# Shaping a nanobody against AhpD

Our target is the alkyl hydroperoxide reductase AhpD from Rhizorhabdus wittichii.

Target sequence: MSLKEFADALPDYAKDIRLNVGSLLGDQTLTEQRKYGLLLACAHGSGYKPIVEATEAEVAGKLSPEAANAARAAAAVMAMNNVYYRFVHLASNKEYGQMPAKLRMNVIGSPGIEKDDFELFSLAVSAMNGCGLCIDSHEKVLRQHGVAADVIQTAARVGAVIKAAATVHATAV

Starting nanobody, numbered sequentially: QLQLVESGGGLVQAGGSMRLSCAASRNVEFYEMGWHRQAPGKQRELVAKIFWTGTNYADSVKGRFTISRDNTKNTVYLQMNSLKVEDTAVYYCAAFDTSTLEYYWGQGTQVTVSS

The two are predicted to dock like this:
């Protein structure tokens, strides 16, 4: 099942979400690595196996092995970091931000692809999980490297639409 | 093995400024980098750190000290302004490896603030 077919199966009350998935699939403003890497990272970030499988099928042959692994890694490491750094941000005790995290996250420094693309995948997953500190950190790096705001906004939009599509499919009767 | 070499310490008059440098033997862009200090008879304490999540400072130095890095030179800096006698210590550069969860330490540089 492709991601297009996944979206076509969504019920009529979610027509807007179905149409939004179609718009993401039809995007021509992103590079291929960014477009398909974002879709894959956000599918994994949703944690919903049916959309993961549909998106893996959708990106097959369109991403290098390195890019597909980087997208999966971005989702995996942000699943951990979005919990931990949201704790650091939300806790009134600021001492935790001064302490070492003691978490392994080497892939952030060595993603195996262009660092800005990995940052973009990580930003999108962080937006899905609502970690404000993580969002700001990734966005700052991207802007310092000259990535346009509309590209960053699009990454967040991919996360929003994929999360919605996964939620509709998971809860549909 | 990651090696860290501090420089820039010395004697400075109270109210003065000084910049410490920490040269790393390889790229440290994705290490958690920091400056710690140890005054005579005291425990080593964090002064400042920098990571992908931003910077953090000890309360005693906020507004006066600034940590920064230049990844093209594998160097981390500590800009120290409005120095006080209480800032007198050996300053150590530290790198935390997020793959092994191990710390690497420099040998330290003495900062002495005279009244």
């Amino acid at each position: 099942m492709s991601l297009k077919e996944f979206a076509d199966a969504l019920p009529d009350y979610a027509k807007d979400i179905r149409l939004n998935v179609g718009s993401l699939l039809g995007d021509q403003t992103l590079t291929e690595q960014r477009k398909y890497g974002l879709l894959l990272a956000c599918a994994h970030g949703s944690g919903y196996k049916p959309i993961v499988e549909a998106t893996e099928a959708e990106v097959a042959g369109k991403l290098s092995p390195e890019a597909a692994n980087a997208a999966r890694a971005a989702a995996a490491v942000m699943a951990m970091n979005n919990v931990y750094y949201r704790f650091v941000h939300l806790a009134s005790n600021k001492e935790y931000g001064q302490m070492p995290a003691k978490l392994r996250m080497n892939v952030i420094g060595s993603p195996g692809i262009e660092k800005d693309d990995f940052e973009l995948f990580s930003l999108a997953v962080s937006a899905m999980n609502g970690c404000g500190l993580c969002i700001d950190s990734h966005e700052k790096v991207l802007r310092q490297h000259g990535v346009a705001a509309d590209v960053i906004q699009t990454a967040a939009r991919v996360g929003a639409v994929i999360k919605a599509a996964a939620t509709v499919h998971a809860t549909a009767v | 093995q990651l090696q860290l070499v501090e420089s820039g310490g010395g004697l400075v008059q109270a109210g003065g400024s000084m910049r410490l440098s920490c040269a790393a033997s390889r790229n440290v862009e994705f290490y958690e980098m920091g400056w710690h200090r140890q005054a005579p008879g005291k425990q080593r304490e964090l002064v400042a750190k920098i990571f992908w999540t931003g910077t953090n400072y000890a309360d005693s130095v906020k507004g006066r000290f600034t940590i920064s890095r230049d990844n093209t030179k594998n160097t981390v800096y500590l800009q120290m302004n409005s120095l006080k006698v209480e800032d007198t210590a050996v300053y150590y550069c530290a790198a935390f490896d997020t793959s092994t969860l191990e710390y690497y330490w420099g040998q330290g540089t003495q900062v002495t603030v005279s009244s």

Plausible as they may seem, the structures and binding effects here are all predicted, not measured.

## The binder's CDR2 and its neighbouring loops

Let's begin with Thr53Phe, in the binder's CDR2. The starting design has no reliable placement on the target, so we can't say what the threonine touches. The mutant ranks worse, and its own placement is too uncertain to tell us why.

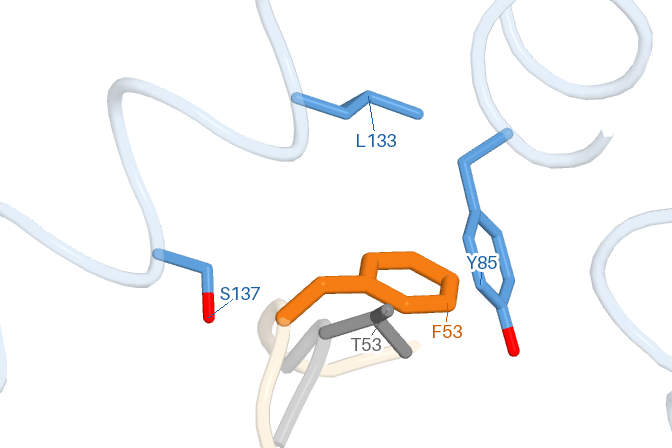
Thr53Phe, with the old side chain in gray, the new one in orange, and target residues Tyr85, Leu133 and Ser137 in blue. Throughout, dashed lines are the polar contacts of just the one model drawn; some don't hold up in repeat predictions, and the text doesn't count them.

Next door, Trp52Phe trims a large aromatic whose partners are unknown. It ranks worse than our incumbent, still the starting design, and finds no settled pose.

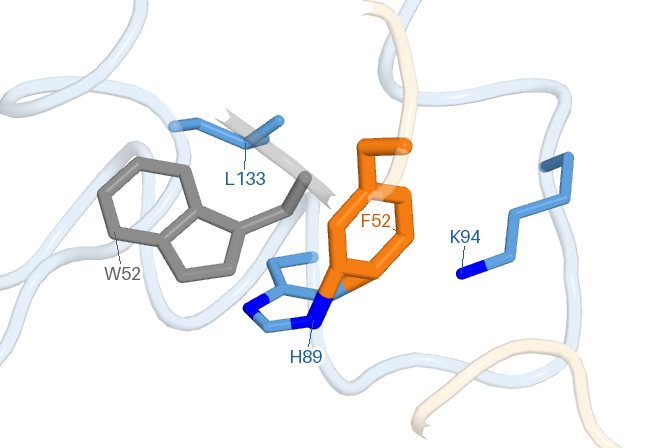
Trp52Phe beside target His89, Lys94 and Leu133, with the old binder laid onto the new pose.

Now take Glu32Met/Trp52Glu/Thr53Leu, which removes an acid from CDR1 and puts an acid and a leucine into CDR2. The combination ranks worse. Without a trustworthy structure, we can't single out a cause.

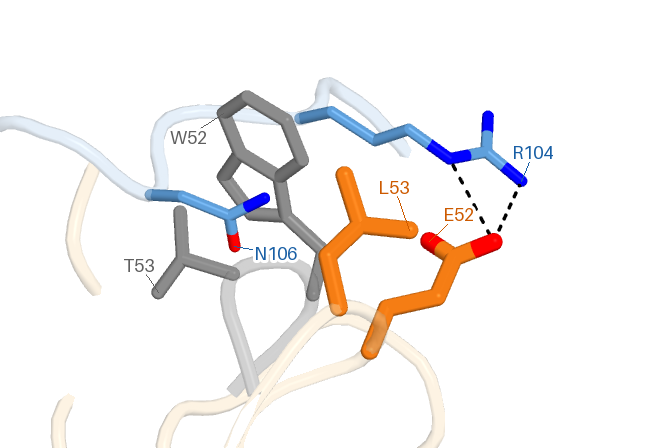
Trp52Glu/Thr53Leu with target Arg104 and Asn106, the old binder superimposed on the new pose.

Trp52Tyr keeps both an aromatic ring and a hydrogen-bond donor. It ranks worse than the start, and the docking remains unresolved.

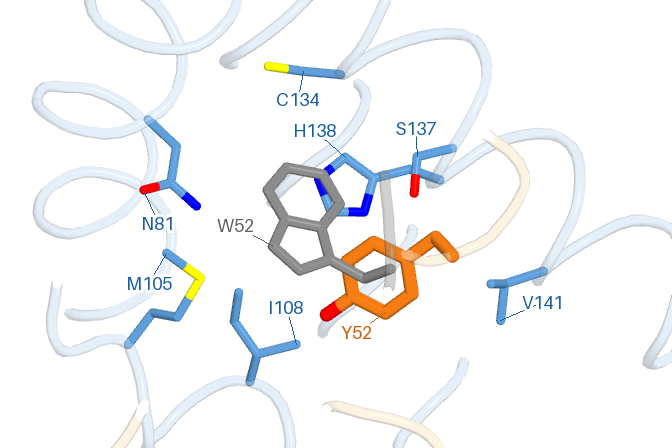
Trp52Tyr among target residues including Asn81, Ile108, Ser137 and His138.

## The binder's CDR1 and CDR3

Phe30Tyr/Asn56Ser/Ser99Ala makes a small swap in each loop. This one probably ranks worse, though there is doubt, and we have no dependable contacts to interpret.

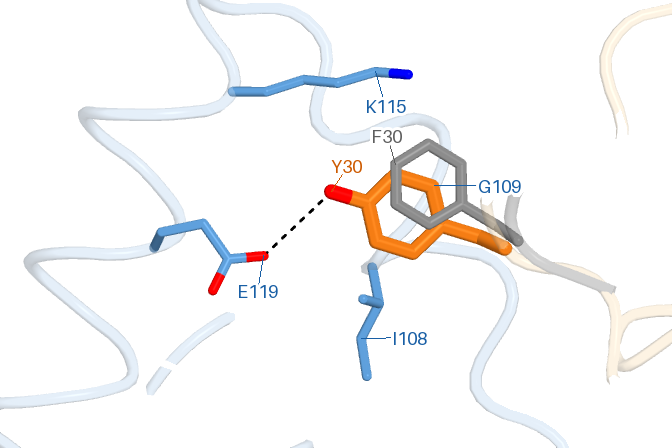
The Phe30Tyr swap with target Ile108, Gly109, Lys115 and Glu119.

In CDR3, Thr98Ser removes just a methyl group. The ranking hardly moves and the pose is still uncertain, so we keep the starting design.

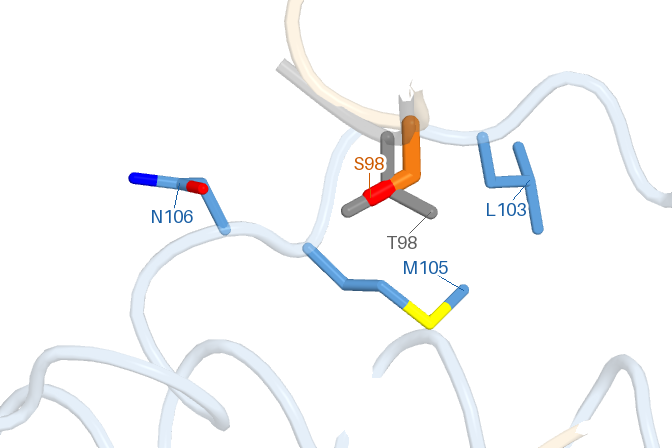
Thr98Ser with target Leu103, Met105 and Asn106.

What about Phe30Tyr alone, adding a hydroxyl to a CDR1 ring? It ranks better and becomes the incumbent. We now have a credible pose, with Tyr30 resting against the target's Ile108, Gly109 and Lys115. A ring with a polar tip may suit this partly greasy, partly charged patch. It also seems that Asn56Ser, Ser99Ala or both masked the benefit earlier.

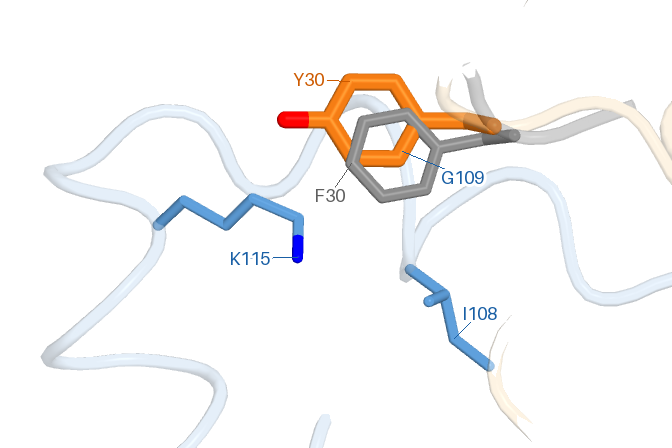
Phe30Tyr with target Ile108, Gly109 and Lys115.

Tyr30Asn/Ser99Glu/Thr100Trp replaces that ring and two CDR3 residues. Beforehand, Ser99 touches target Asn106 and makes a backbone hydrogen bond to target Arg104, which Thr100 only grazes. The mutant ranks about level, so the incumbent stays.

Asn30 gives up target Ile108 and Lys115 but hydrogen-bonds to Asn106, Ser110 and the Gly109 backbone. Glu99 and Trp100 do what their predecessors did, and binder Glu32 gains contact with target Pro100. Perhaps polar bonds compensate for the lost ring.

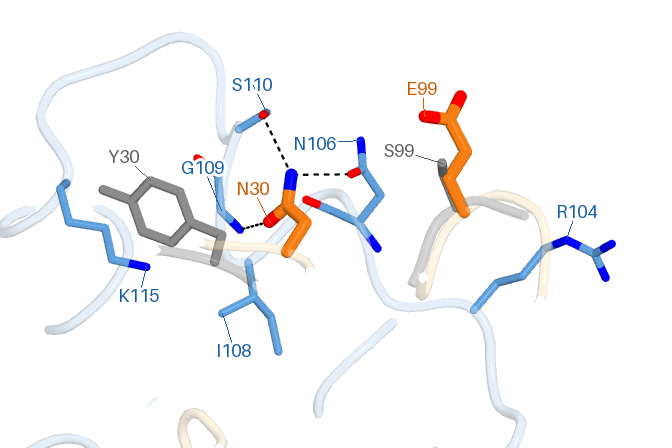
Tyr30Asn/Ser99Glu with target residues including Arg104, Asn106, Gly109 and Ser110.

## CDR2 and the target's helices

Consider Trp52Tyr/Thr53Tyr/Ser99Ala. In the incumbent, Trp52 spreads across target Met78, Asn81, Tyr85, Met105, Ile108, Cys134, Ser137 and His138. Thr53 meets target Tyr85 and Leu133, both residues bond through their backbones to target Ser137, and Ser99 sits as before. The mutant ranks slightly better, and we carry all three swaps forward.

Tyr52 now hydrogen-bonds to target Glu119 and His138 and reaches Val141. Tyr53 takes over much of the tryptophan's old surface, bonding to target Asn81 and His138. Ala99 keeps target Asn106 but lacks the Arg104 bond in this model. Since Trp52Tyr alone hurt the starting design, the tyrosines may work as a pair, though the other differences could matter too.

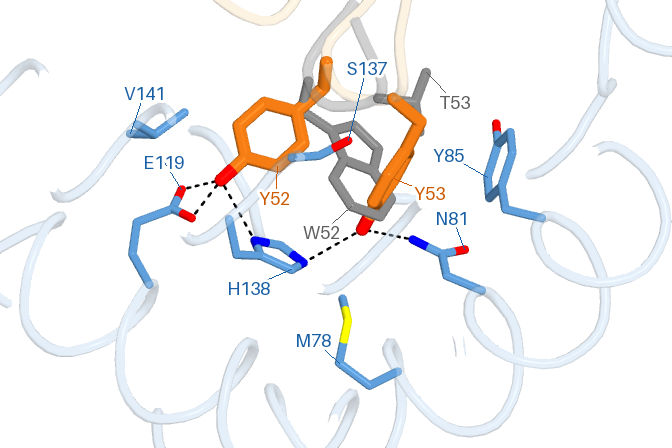
Trp52Tyr/Thr53Tyr with target residues including Asn81, Tyr85, Glu119 and His138.

## The target's stretch around Pro100

Lys49Leu replaces a CDR2 lysine that hydrogen-bonds to the backbone of target Gly97 and Met99 and leans on Gln98. The result ranks far worse, and the binder can no longer be placed reliably. The likely reason is that backbone carbonyls favor a hydrogen-bond donor, and leucine's side chain has none.

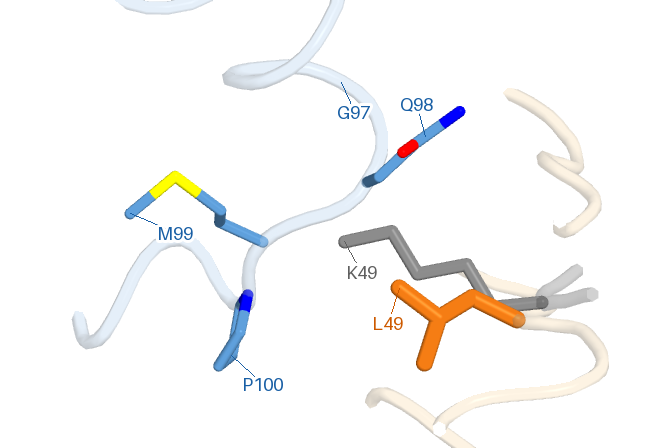
Lys49Leu with target Gly97, Gln98, Met99 and Pro100.

Over in CDR3, Phe96Ile exchanges a ring lying against target Lys102 for a smaller, branched side chain. This ranks far better, giving us a new incumbent. Ile96 sits against target Pro100 instead, binder Glu32 gains a hydrogen bond to the target's Ala101 backbone, and binder Tyr53 reaches target Leu133. Less bulk plausibly lets this target loop settle more snugly.

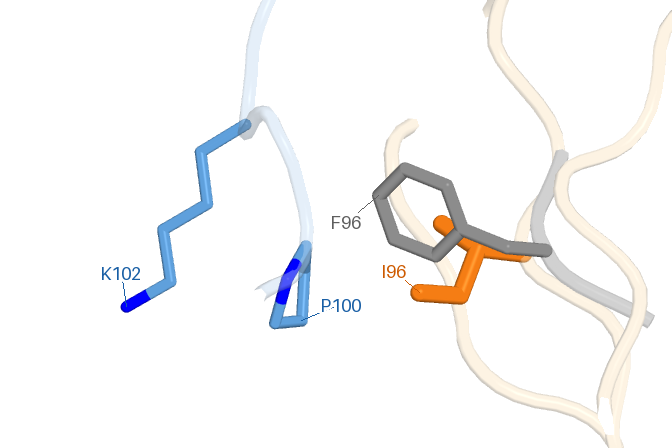
Phe96Ile with target Pro100 and Lys102.

## Along CDR2, from tip to base

Val28Ile/Tyr52Lys/Thr98Gly alters all three loops. Val28 has no consistent partner, Tyr52 bonds to target Glu119 and His138, and Thr98 holds target Met105 through both packing and a backbone hydrogen bond. Together, the swaps rank far worse.

Ile28 still has no steady contact. Lys52 forms a salt bridge with target Glu119 but loses the ring's packing, Gly98 keeps only the backbone bond, and binder Tyr53 loses packing against target Asn81 and Leu133. Lost packing may outweigh the new charge pair, but we can't blame any one swap.

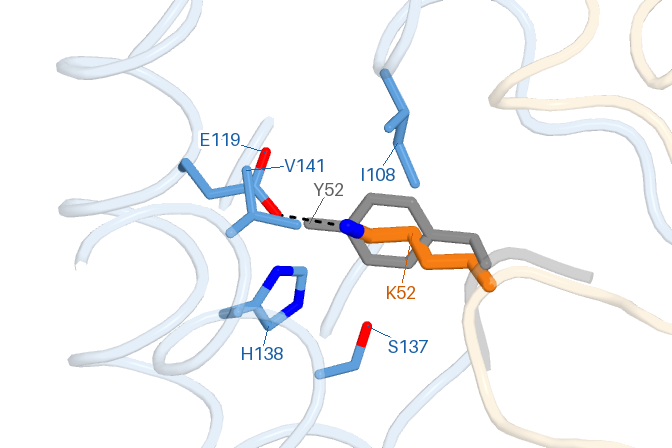
The Tyr52Lys swap with target Ile108, Glu119, Ser137, His138 and Val141.

Tyr53Thr restores the original residue, replacing a ring that bonds to target Asn81 and His138 and touches Tyr85, Leu133, Cys134 and Ser137. Against the incumbent, it ranks far worse. Thr53 manages only a hydrogen bond to target Ser137 and contact with Ser137 and Lys140. Neighbouring Tyr52 also loses target Ile108 and its bonds to Ser137 and His138. So Tyr53 appears both to fill this site and to steady its neighbour.

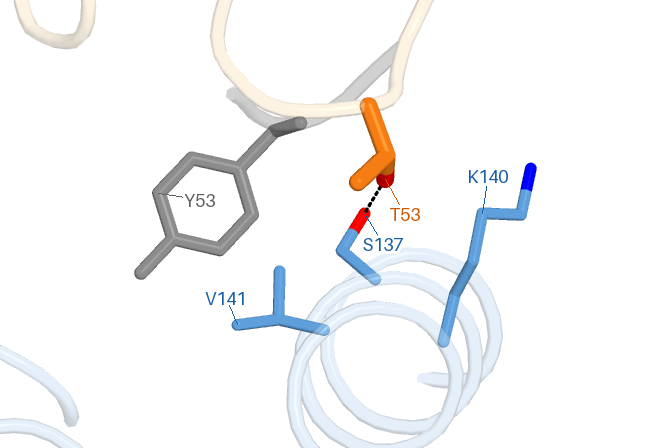
Tyr53Thr with target Ser137, Lys140 and Val141, the old binder overlaid on the new pose.

Ala58Thr enlarges a residue that only brushes target Gln98. The mutant ranks far worse. We don't know the threonine's contacts, so the drop goes unexplained.

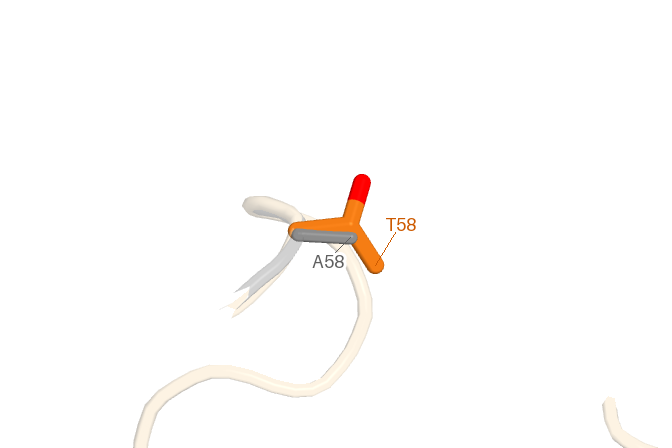
Ala58Thr, with the old binder laid onto the new pose and no target residue near enough to draw.

With Tyr52Leu, we remove the ring that touches target Ile108 and Val141 and bonds to Glu119 and His138. This ranks slightly worse. Leu52 keeps only target Ile108 and its backbone bond to Ser137. Binder Tyr53 loses target Leu133 and His138, while binder Thr100 gains a backbone bond to target Arg104. The small cost may come from unsettling Tyr53.

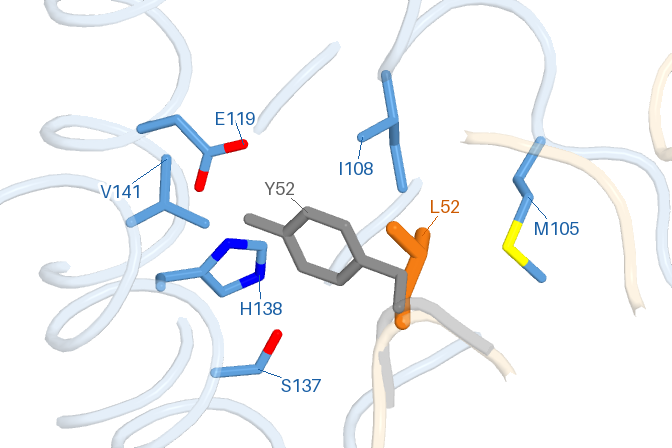
Tyr52Leu with target residues including Ile108, Glu119, Ser137 and His138.

Tyr52Met replaces the same ring with a flexible, unbranched chain. It ranks about the same, and the incumbent stands. Met52 keeps the contacts leucine kept, and the Thr100 bond appears again. Binder Glu29 gains a salt bridge with target Lys115, while Lys49 loses packing against target Gln98. Tyr53 again loses target Leu133 but retains His138, which may be why methionine fares better than leucine. Tyr52's own side-chain hydrogen bonds look dispensable.

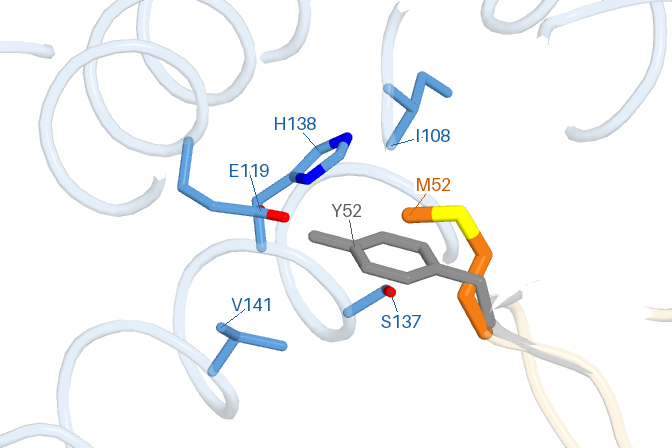
Tyr52Met with target Ile108, Glu119, Ser137, His138 and Val141.

## The whole interface

Our best design is Phe30Tyr/Trp52Tyr/Thr53Tyr/Phe96Ile/Ser99Ala. It ranks far better than the start, with moderate confidence in its predicted interface.

Final sequence: QLQLVESGGGLVQAGGSMRLSCAASRNVEYYEMGWHRQAPGKQRELVAKIFYYGTNYADSVKGRFTISRDNTKNTVYLQMNSLKVEDTAVYYCAAIDTATLEYYWGQGTQVTVSS

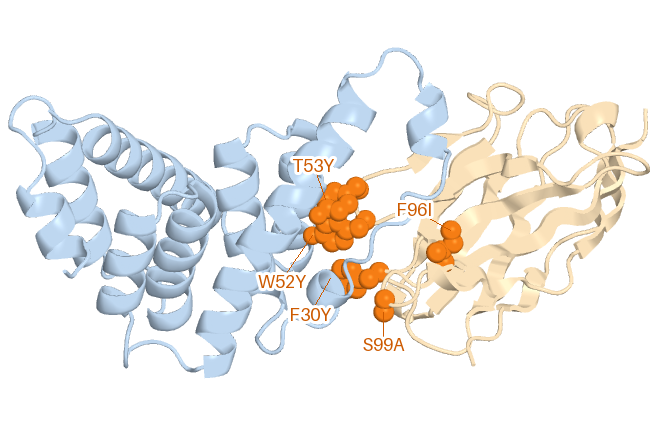
The final complex, with the target in pale blue, the binder in pale orange, and side chains that differ from the start as orange spheres.

So what does AhpD want from a binder? Against its helices, the predictions favor tyrosine at binder position 53, combining broad packing with hydrogen bonds to target Asn81 and His138. Beside that tyrosine, position 52 accepts tyrosine or methionine. Position 30 prefers tyrosine to phenylalanine near target Ile108 and Gly109, although asparagine holds level alongside other swaps.

Along the target's stretch from Gly97 to Asn106, the predictions favor bonds to the backbone, supplied by binder Lys49, Glu32 and the main chain of Thr98. They also favor a compact hydrophobic residue, isoleucine, at binder position 96 against target Pro100. Binder Phe51 and Leu101 add packing, but remain untested.

Within this binder, the predictions argue against trading Lys49's donor for a greasy chain, shrinking Tyr53, returning phenylalanine to position 96 or enlarging Ala58 to threonine. And they suggest that we shouldn't count on a new salt bridge to repay lost packing.